# Tuning an antibody Fv against an SH3 domain

The target is an SH3 domain of human peripheral-type benzodiazepine receptor-associated protein 1.

Target sequence: ARIQVFLARYSYNPFEGPNENPEAELPLTAGEYIYIYGNMDEDGFFEGELMDGRRGLVPSNFVERVSD

Starting Fv, numbered sequentially along each chain: VH: EVQLLESGGGLVQPGGSLRLSCAASGFTISFRAMSWVRQAPGKGLEWVSSIRARSGSTYYADSVKGRFTISRDNSKNTLYLQMNSLRAEDTAVYYCARLTPRSKPGTPSIRVWGQGTTVTVSS VL: QAVLTQPASLSASPGASASLTCTLRSGISVDGYYIYWYQQKPGSPPQYLLRYYSDSDKQQGSGVPSRFSGSKDASANAGILLISGLQSEDEADYYCMIKDGNGSVFGGGTKLTVL

All structures and outcomes here are computed predictions that no measurement has verified.

## 1. VH Arg52 and Lys104

Problem: What happens on mutating VH arginine 52 to lysine in CDR-H2 and lysine 104 to tyrosine in CDR-H3?

Solution: The mutant scores above the start and becomes the incumbent, the design to build on. VH Lys52 still hydrogen-bonds to the target's Glu20 backbone and rests against Asn21, but loses arginine's salt bridge to Glu23. VH Lys104 only grazed target Pro18, and tyrosine finds no lasting partner. These contacts do not explain the gain.

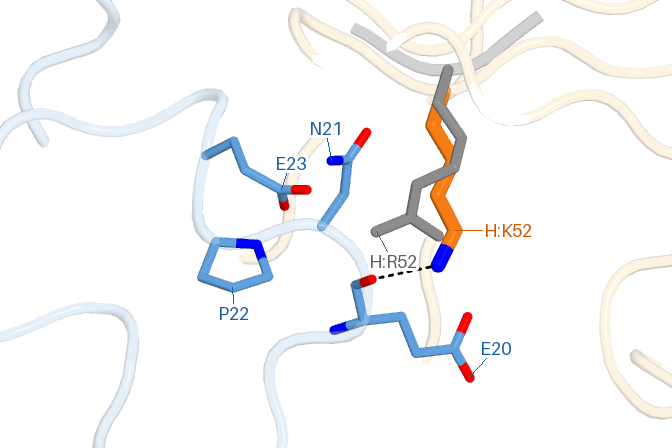
VH arginine 52 to lysine near target Glu20, Asn21 and Glu23, with the old side chain gray, the new orange and the target blue. These views use one predicted model apiece and draw its polar contacts as dashes; only those that persist from model to model count as bonds in the text.

## 2. VH Phe31 and Arg54

Problem: How does VH phenylalanine 31 to glutamine in CDR-H1 fare alongside arginine 54 to lysine in CDR-H2?

Solution: It ranks far worse, with no reliable placement on the target. In the incumbent, VH Phe31 lies across target Glu47, Arg55, Gly56 and Leu57, while VH Arg54 hydrogen-bonds to the target backbone. Flexible, polar glutamine may be a poor substitute for a flat ring, though this pair alone cannot assign blame.

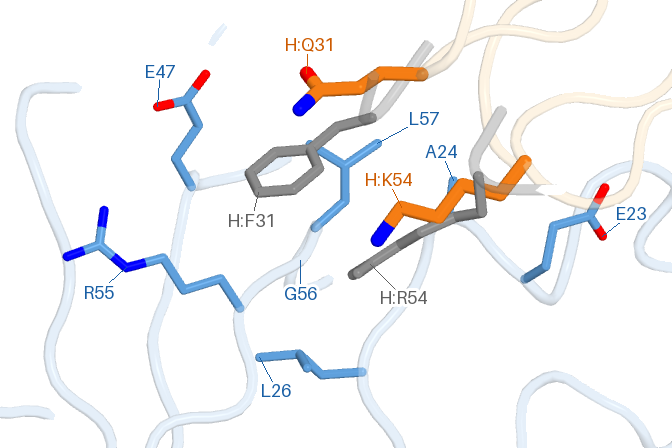
VH phenylalanine 31 to glutamine and arginine 54 to lysine near target Glu23, Glu47, Arg55 and Leu57.

## 3. VH Arg32 and Ala33

Problem: What about VH arginine 32 to serine and alanine 33 to serine in CDR-H1?

Solution: The modelled interface deteriorates sharply and the pose becomes uncertain. VH Arg32 had paired with target Asp41 and leaned on Leu57, whereas VH Ala33 just brushed target Asn21. Serine lacks arginine's charge and reach, a plausible cause.

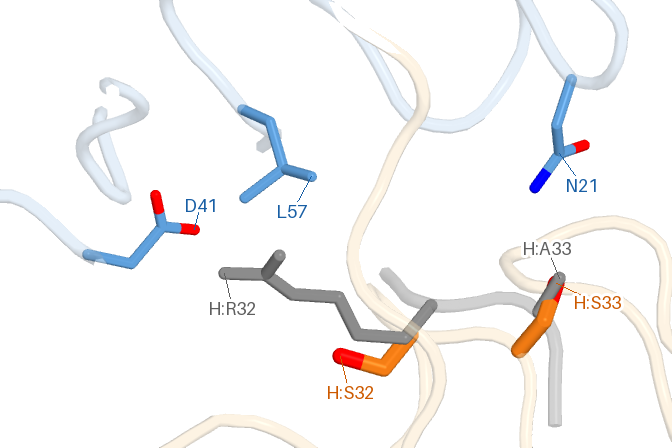
VH arginine 32 and alanine 33 to serine near target Asn21, Asp41 and Leu57.

## 4. VH Arg54

Problem: What does VH arginine 54 to lysine do alone?

Solution: It ranks better and is carried forward. Lysine keeps the hydrogen bonds to the backbone of target Glu23 and Arg55. The gain may arise elsewhere: VH Ser55 settles against target Glu23, and VH Arg102 engages target Tyr12 and Glu25. This result also implicates VH Gln31 in mutant 2.

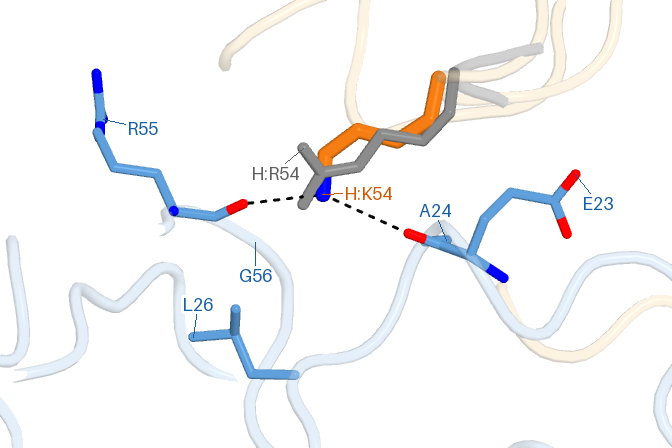
VH arginine 54 to lysine near target Glu23, Ala24 and Arg55.

## 5. VH Lys54 and CDR-H3 prolines

Problem: What follows from VH lysine 54 to arginine, proline 101 to serine, proline 105 to glutamine and proline 108 to tyrosine?

Solution: The mutant scores slightly above the incumbent and replaces it. VH Ser101 gives up target Leu57 but hydrogen-bonds to Asp41 and, through its own backbone, Asp43. VH Gln105 forms a backbone hydrogen bond to target Glu20, where proline simply rested. Replacing proline frees a backbone NH, which may suit these acidic residues, but no mutation earns sole credit. VH Arg54 keeps lysine's contacts, and VH Tyr108 makes no stable ones.

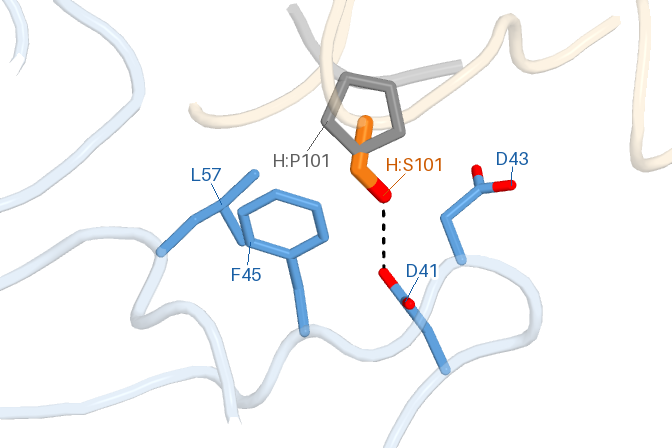
VH proline 101 to serine near target Asp41, Asp43, Phe45 and Leu57.

## 6. VH Phe31, Tyr104, Gly106 and VL Lys99

Problem: How do VH phenylalanine 31 to glutamine, tyrosine 104 to proline and glycine 106 to asparagine combine with VL lysine 99 to arginine?

Solution: They rank far worse, leaving no trustworthy pose. The VH Phe31 ring is gone again, as is VH Tyr104, which had come to lie on target Pro18 and Asn19. The salt bridge from VL Lys99 to target Glu20 is also at stake. VH Gln31 is the familiar suspect, but the others may contribute.

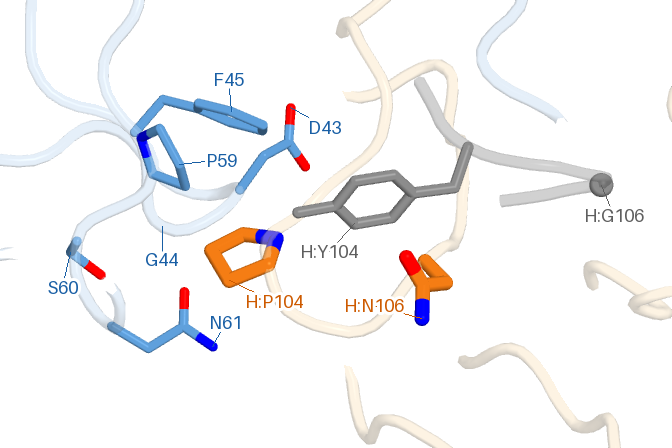
VH tyrosine 104 to proline and glycine 106 to asparagine near target Asp43, Phe45 and Pro59, with the old binder overlaid on the new pose.

## 7. VH Phe31, Thr100, Ser101 and Arg102

Problem: What comes of VH phenylalanine 31 to leucine, threonine 100 to serine, serine 101 to proline and arginine 102 to serine?

Solution: The mutant scores far below the incumbent. VH Leu31 covers most of the ring's patch but misses target Arg55. VH Pro101 forfeits the hydrogen bonds to target Asp41 and Asp43. VH Ser102 bonds to target Asn19 but loses Tyr12, Glu25 and Phe45. VH Ser103 and Tyr104 pick up those partners, apparently without making up the combined loss.

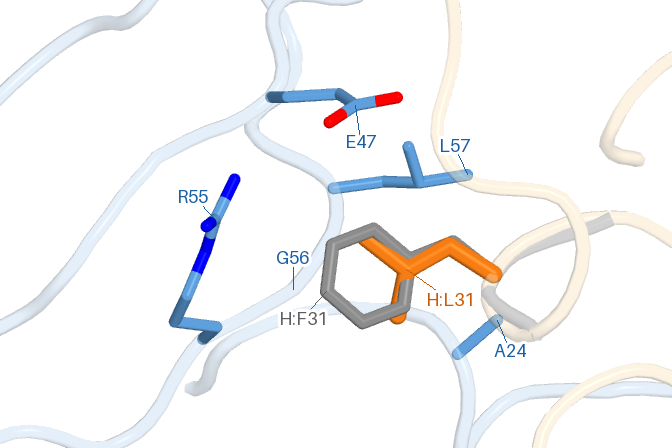
VH phenylalanine 31 to leucine near target Glu47, Arg55, Gly56 and Leu57.

## 8. VH Thr100

Problem: How does VH threonine 100 to asparagine in CDR-H3 compare?

Solution: It ranks about level, so the incumbent stays. Both side chains only skim target Asp43, suggesting that little depends on which small polar residue sits here.

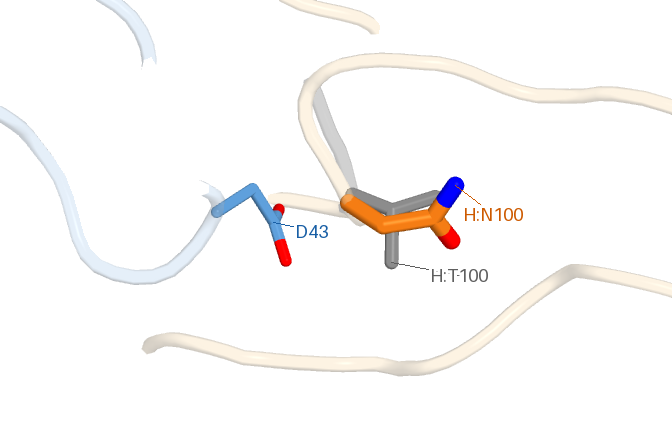
VH threonine 100 to asparagine beside target Asp43.

## 9. VH Thr28, Ala53, Arg98 and Arg111

Problem: Across the VH loops, what do threonine 28 to tyrosine, alanine 53 to asparagine, arginine 98 to alanine and arginine 111 to asparagine do?

Solution: The modelled interface deteriorates greatly, and the Fv cannot be placed with confidence. VH Arg98 and Arg111 had formed salt bridges with target Glu42 and Asp43, which neutral residues cannot reproduce. Larger side chains might also crowd the spots where VH Thr28 hydrogen-bonded to target Glu47 and VH Ala53 met target Ala24. These effects cannot be separated.

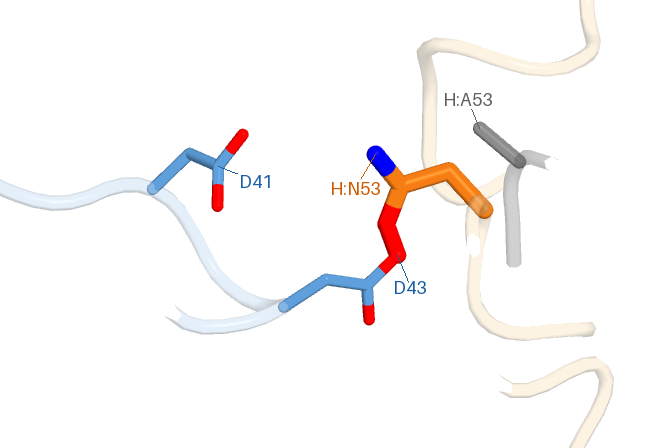
VH alanine 53 to asparagine near target Asp41 and Asp43, with the old binder overlaid on the new pose.

## 10. VH Arg54 and Arg102

Problem: Where does VH arginine 54 to lysine with arginine 102 to serine rank?

Solution: It ranks worse than the incumbent. VH Lys54 preserves the bonds to the target backbone. VH Ser102 hydrogen-bonds to target Asn19 and the Asn21 backbone, but surrenders the Glu25 salt bridge, the Tyr12 hydrogen bond and the Phe45 packing. VH Ser103 also releases target Glu20. The CDR-H3 losses are the likelier cause.

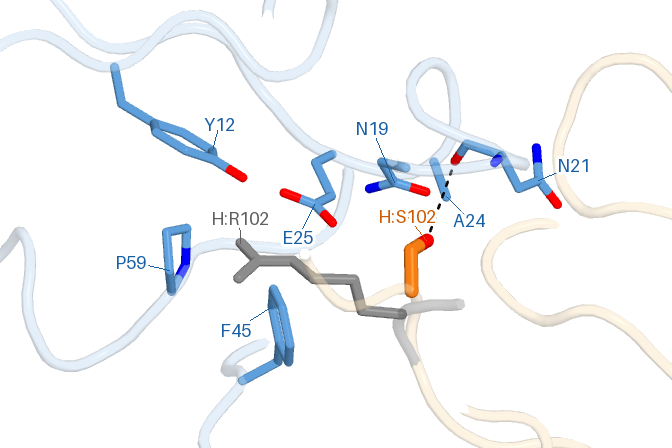
VH arginine 102 to serine near target Tyr12, Asn19, Glu25 and Phe45.

## 11. VH Arg54, Ser55, Ser101 and Arg102

Problem: What if VH serine 55 to aspartate and serine 101 to proline join arginine 54 to lysine and arginine 102 to serine?

Solution: This scores far below the incumbent, a larger drop than mutant 10. VH Asp55 puts a negative charge beside target Glu23, where serine offered a hydrogen bond. VH Pro101 again loses the bonds to target Asp41 and Asp43. Either change, or both, could deepen the fall.

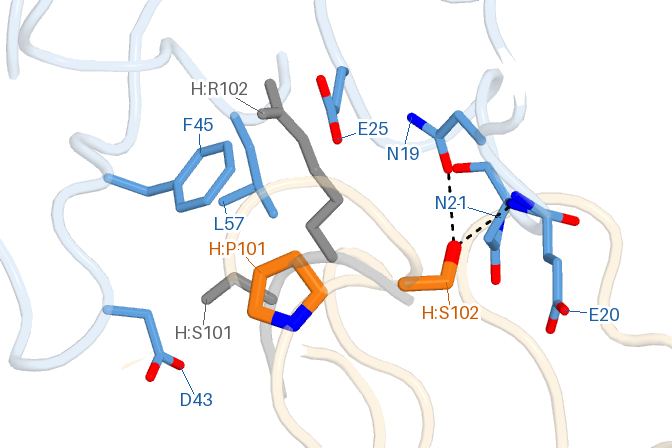
VH serine 101 to proline and arginine 102 to serine near target Asn19, Glu25, Asp43 and Phe45.

## 12. VH Arg54 revisited

Problem: What does VH arginine 54 to lysine do alone in the present incumbent?

Solution: The ranking hardly moves, and arginine stays. Both residues hydrogen-bond to the backbone of target Glu23 and Arg55. Lysine's earlier advantage thus seems to depend on context, and the drop in mutant 10 points to VH Ser102.

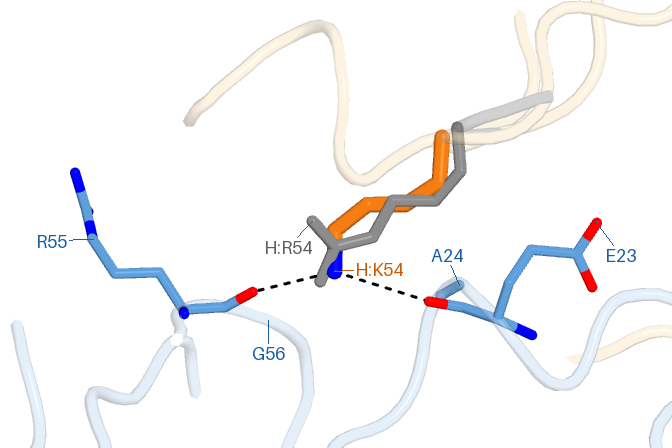
VH arginine 54 to lysine near target Glu23, Arg55 and Gly56.

## 13. VH Phe31 and Ser103

Problem: How does VH phenylalanine 31 to glutamine fare with serine 103 to tyrosine in CDR-H3?

Solution: It ranks far worse and yields no dependable pose, like the other VH Gln31 mutants. VH Ser103 had held target Glu20 through hydrogen bonds, including one between backbones. Bulky tyrosine could disturb that fit, but losing the VH Phe31 ring may be enough.

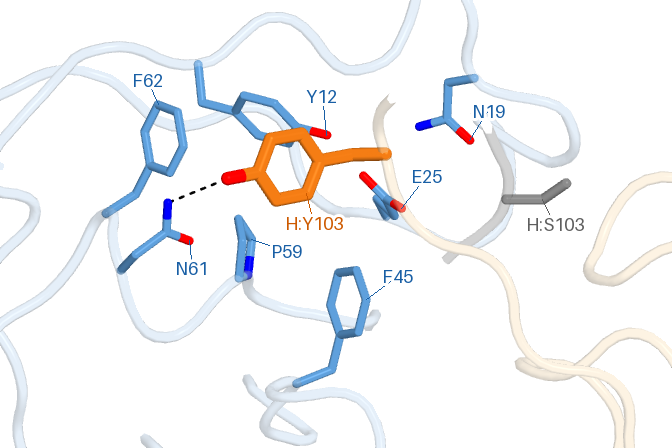
VH serine 103 to tyrosine near target Tyr12, Phe45 and Pro59, with the old binder overlaid on the new pose.

## 14. VH Arg54, Thr100, Arg102 and Gln105

Problem: What results from VH arginine 54 to lysine, threonine 100 to serine, arginine 102 to serine and glutamine 105 to leucine?

Solution: The mutant roughly ties with the incumbent and is not adopted. VH Ser102 retains only target Phe45, and VH Leu105 loses the bond to target Glu20, while VH Ser103 shifts from that residue onto target Asn19 and Asn21. Compared with mutant 10, VH Ser100, Leu105 or both seem to offset losing VH Arg102, though the contacts do not clearly show how.

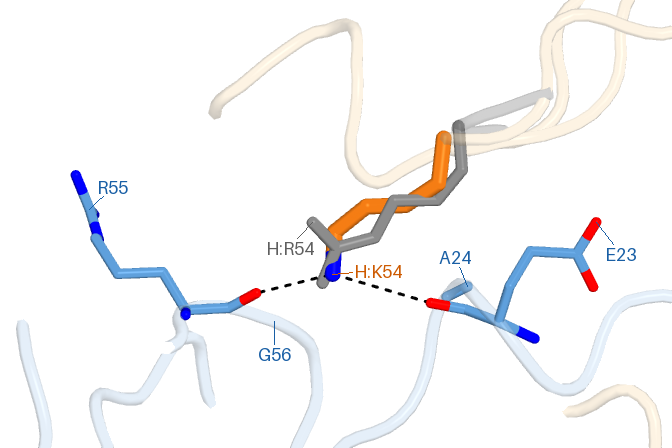
VH arginine 54 to lysine near target Glu23, Ala24 and Arg55.

## 15. VL Lys99

Problem: What is the effect of VL lysine 99 to histidine in CDR-L3?

Solution: It scores about the same, and the incumbent stands. Histidine drops the salt bridge to target Glu20, but VH Tyr108 gains a hydrogen bond to that residue, perhaps compensating.

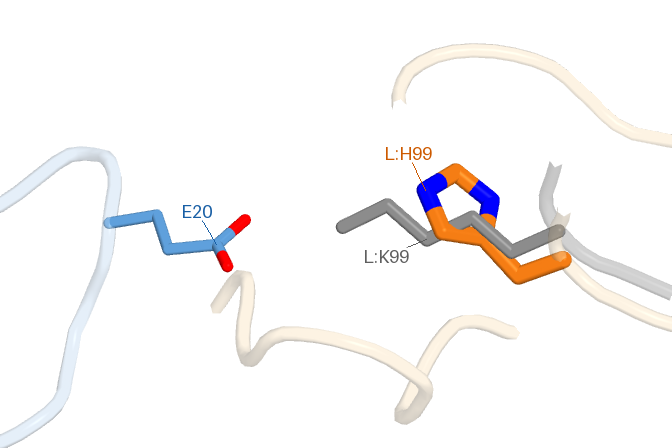
VL lysine 99 to histidine with target Glu20.

## The final design and the target's preferences

Mutant 5 is the best overall, ranking far better than the start with a moderately confident predicted interface. It carries VH arginine 52 to lysine, proline 101 to serine, lysine 104 to tyrosine, proline 105 to glutamine and proline 108 to tyrosine.

Final sequence: VH: EVQLLESGGGLVQPGGSLRLSCAASGFTISFRAMSWVRQAPGKGLEWVSSIKARSGSTYYADSVKGRFTISRDNSKNTLYLQMNSLRAEDTAVYYCARLTSRSYQGTYSIRVWGQGTTVTVSS VL: QAVLTQPASLSASPGASASLTCTLRSGISVDGYYIYWYQQKPGSPPQYLLRYYSDSDKQQGSGVPSRFSGSKDASANAGILLISGLQSEDEADYYCMIKDGNGSVFGGGTKLTVL

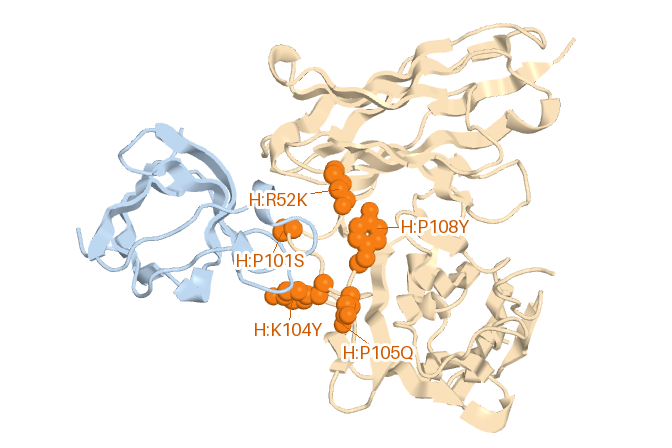
The final complex, with the target pale blue, the binder pale orange and side chains that differ from the start as orange spheres.

The predictions favor an aromatic ring at VH 31, against target Glu47 and Arg55 to Leu57, with positive charges facing the acidic surface nearby: VH Arg32, Arg98 and Arg111 meet target Asp41, Glu42 and Asp43, although none is tested alone. VH 54 accepts arginine or lysine. Arginine is preferred at VH 102, reaching target Tyr12 and Glu25, but one combination manages without it.

They also lean toward small hydrogen-bonding residues at VH 28, 55, 101 and 103, on evidence from combined mutations, while VH 100 and VL 99 allow some variation. They argue against glutamine at VH 31, against stripping away the salt-bridging arginines and, more tentatively, against restoring VH Pro101 or placing an acid beside target Glu23.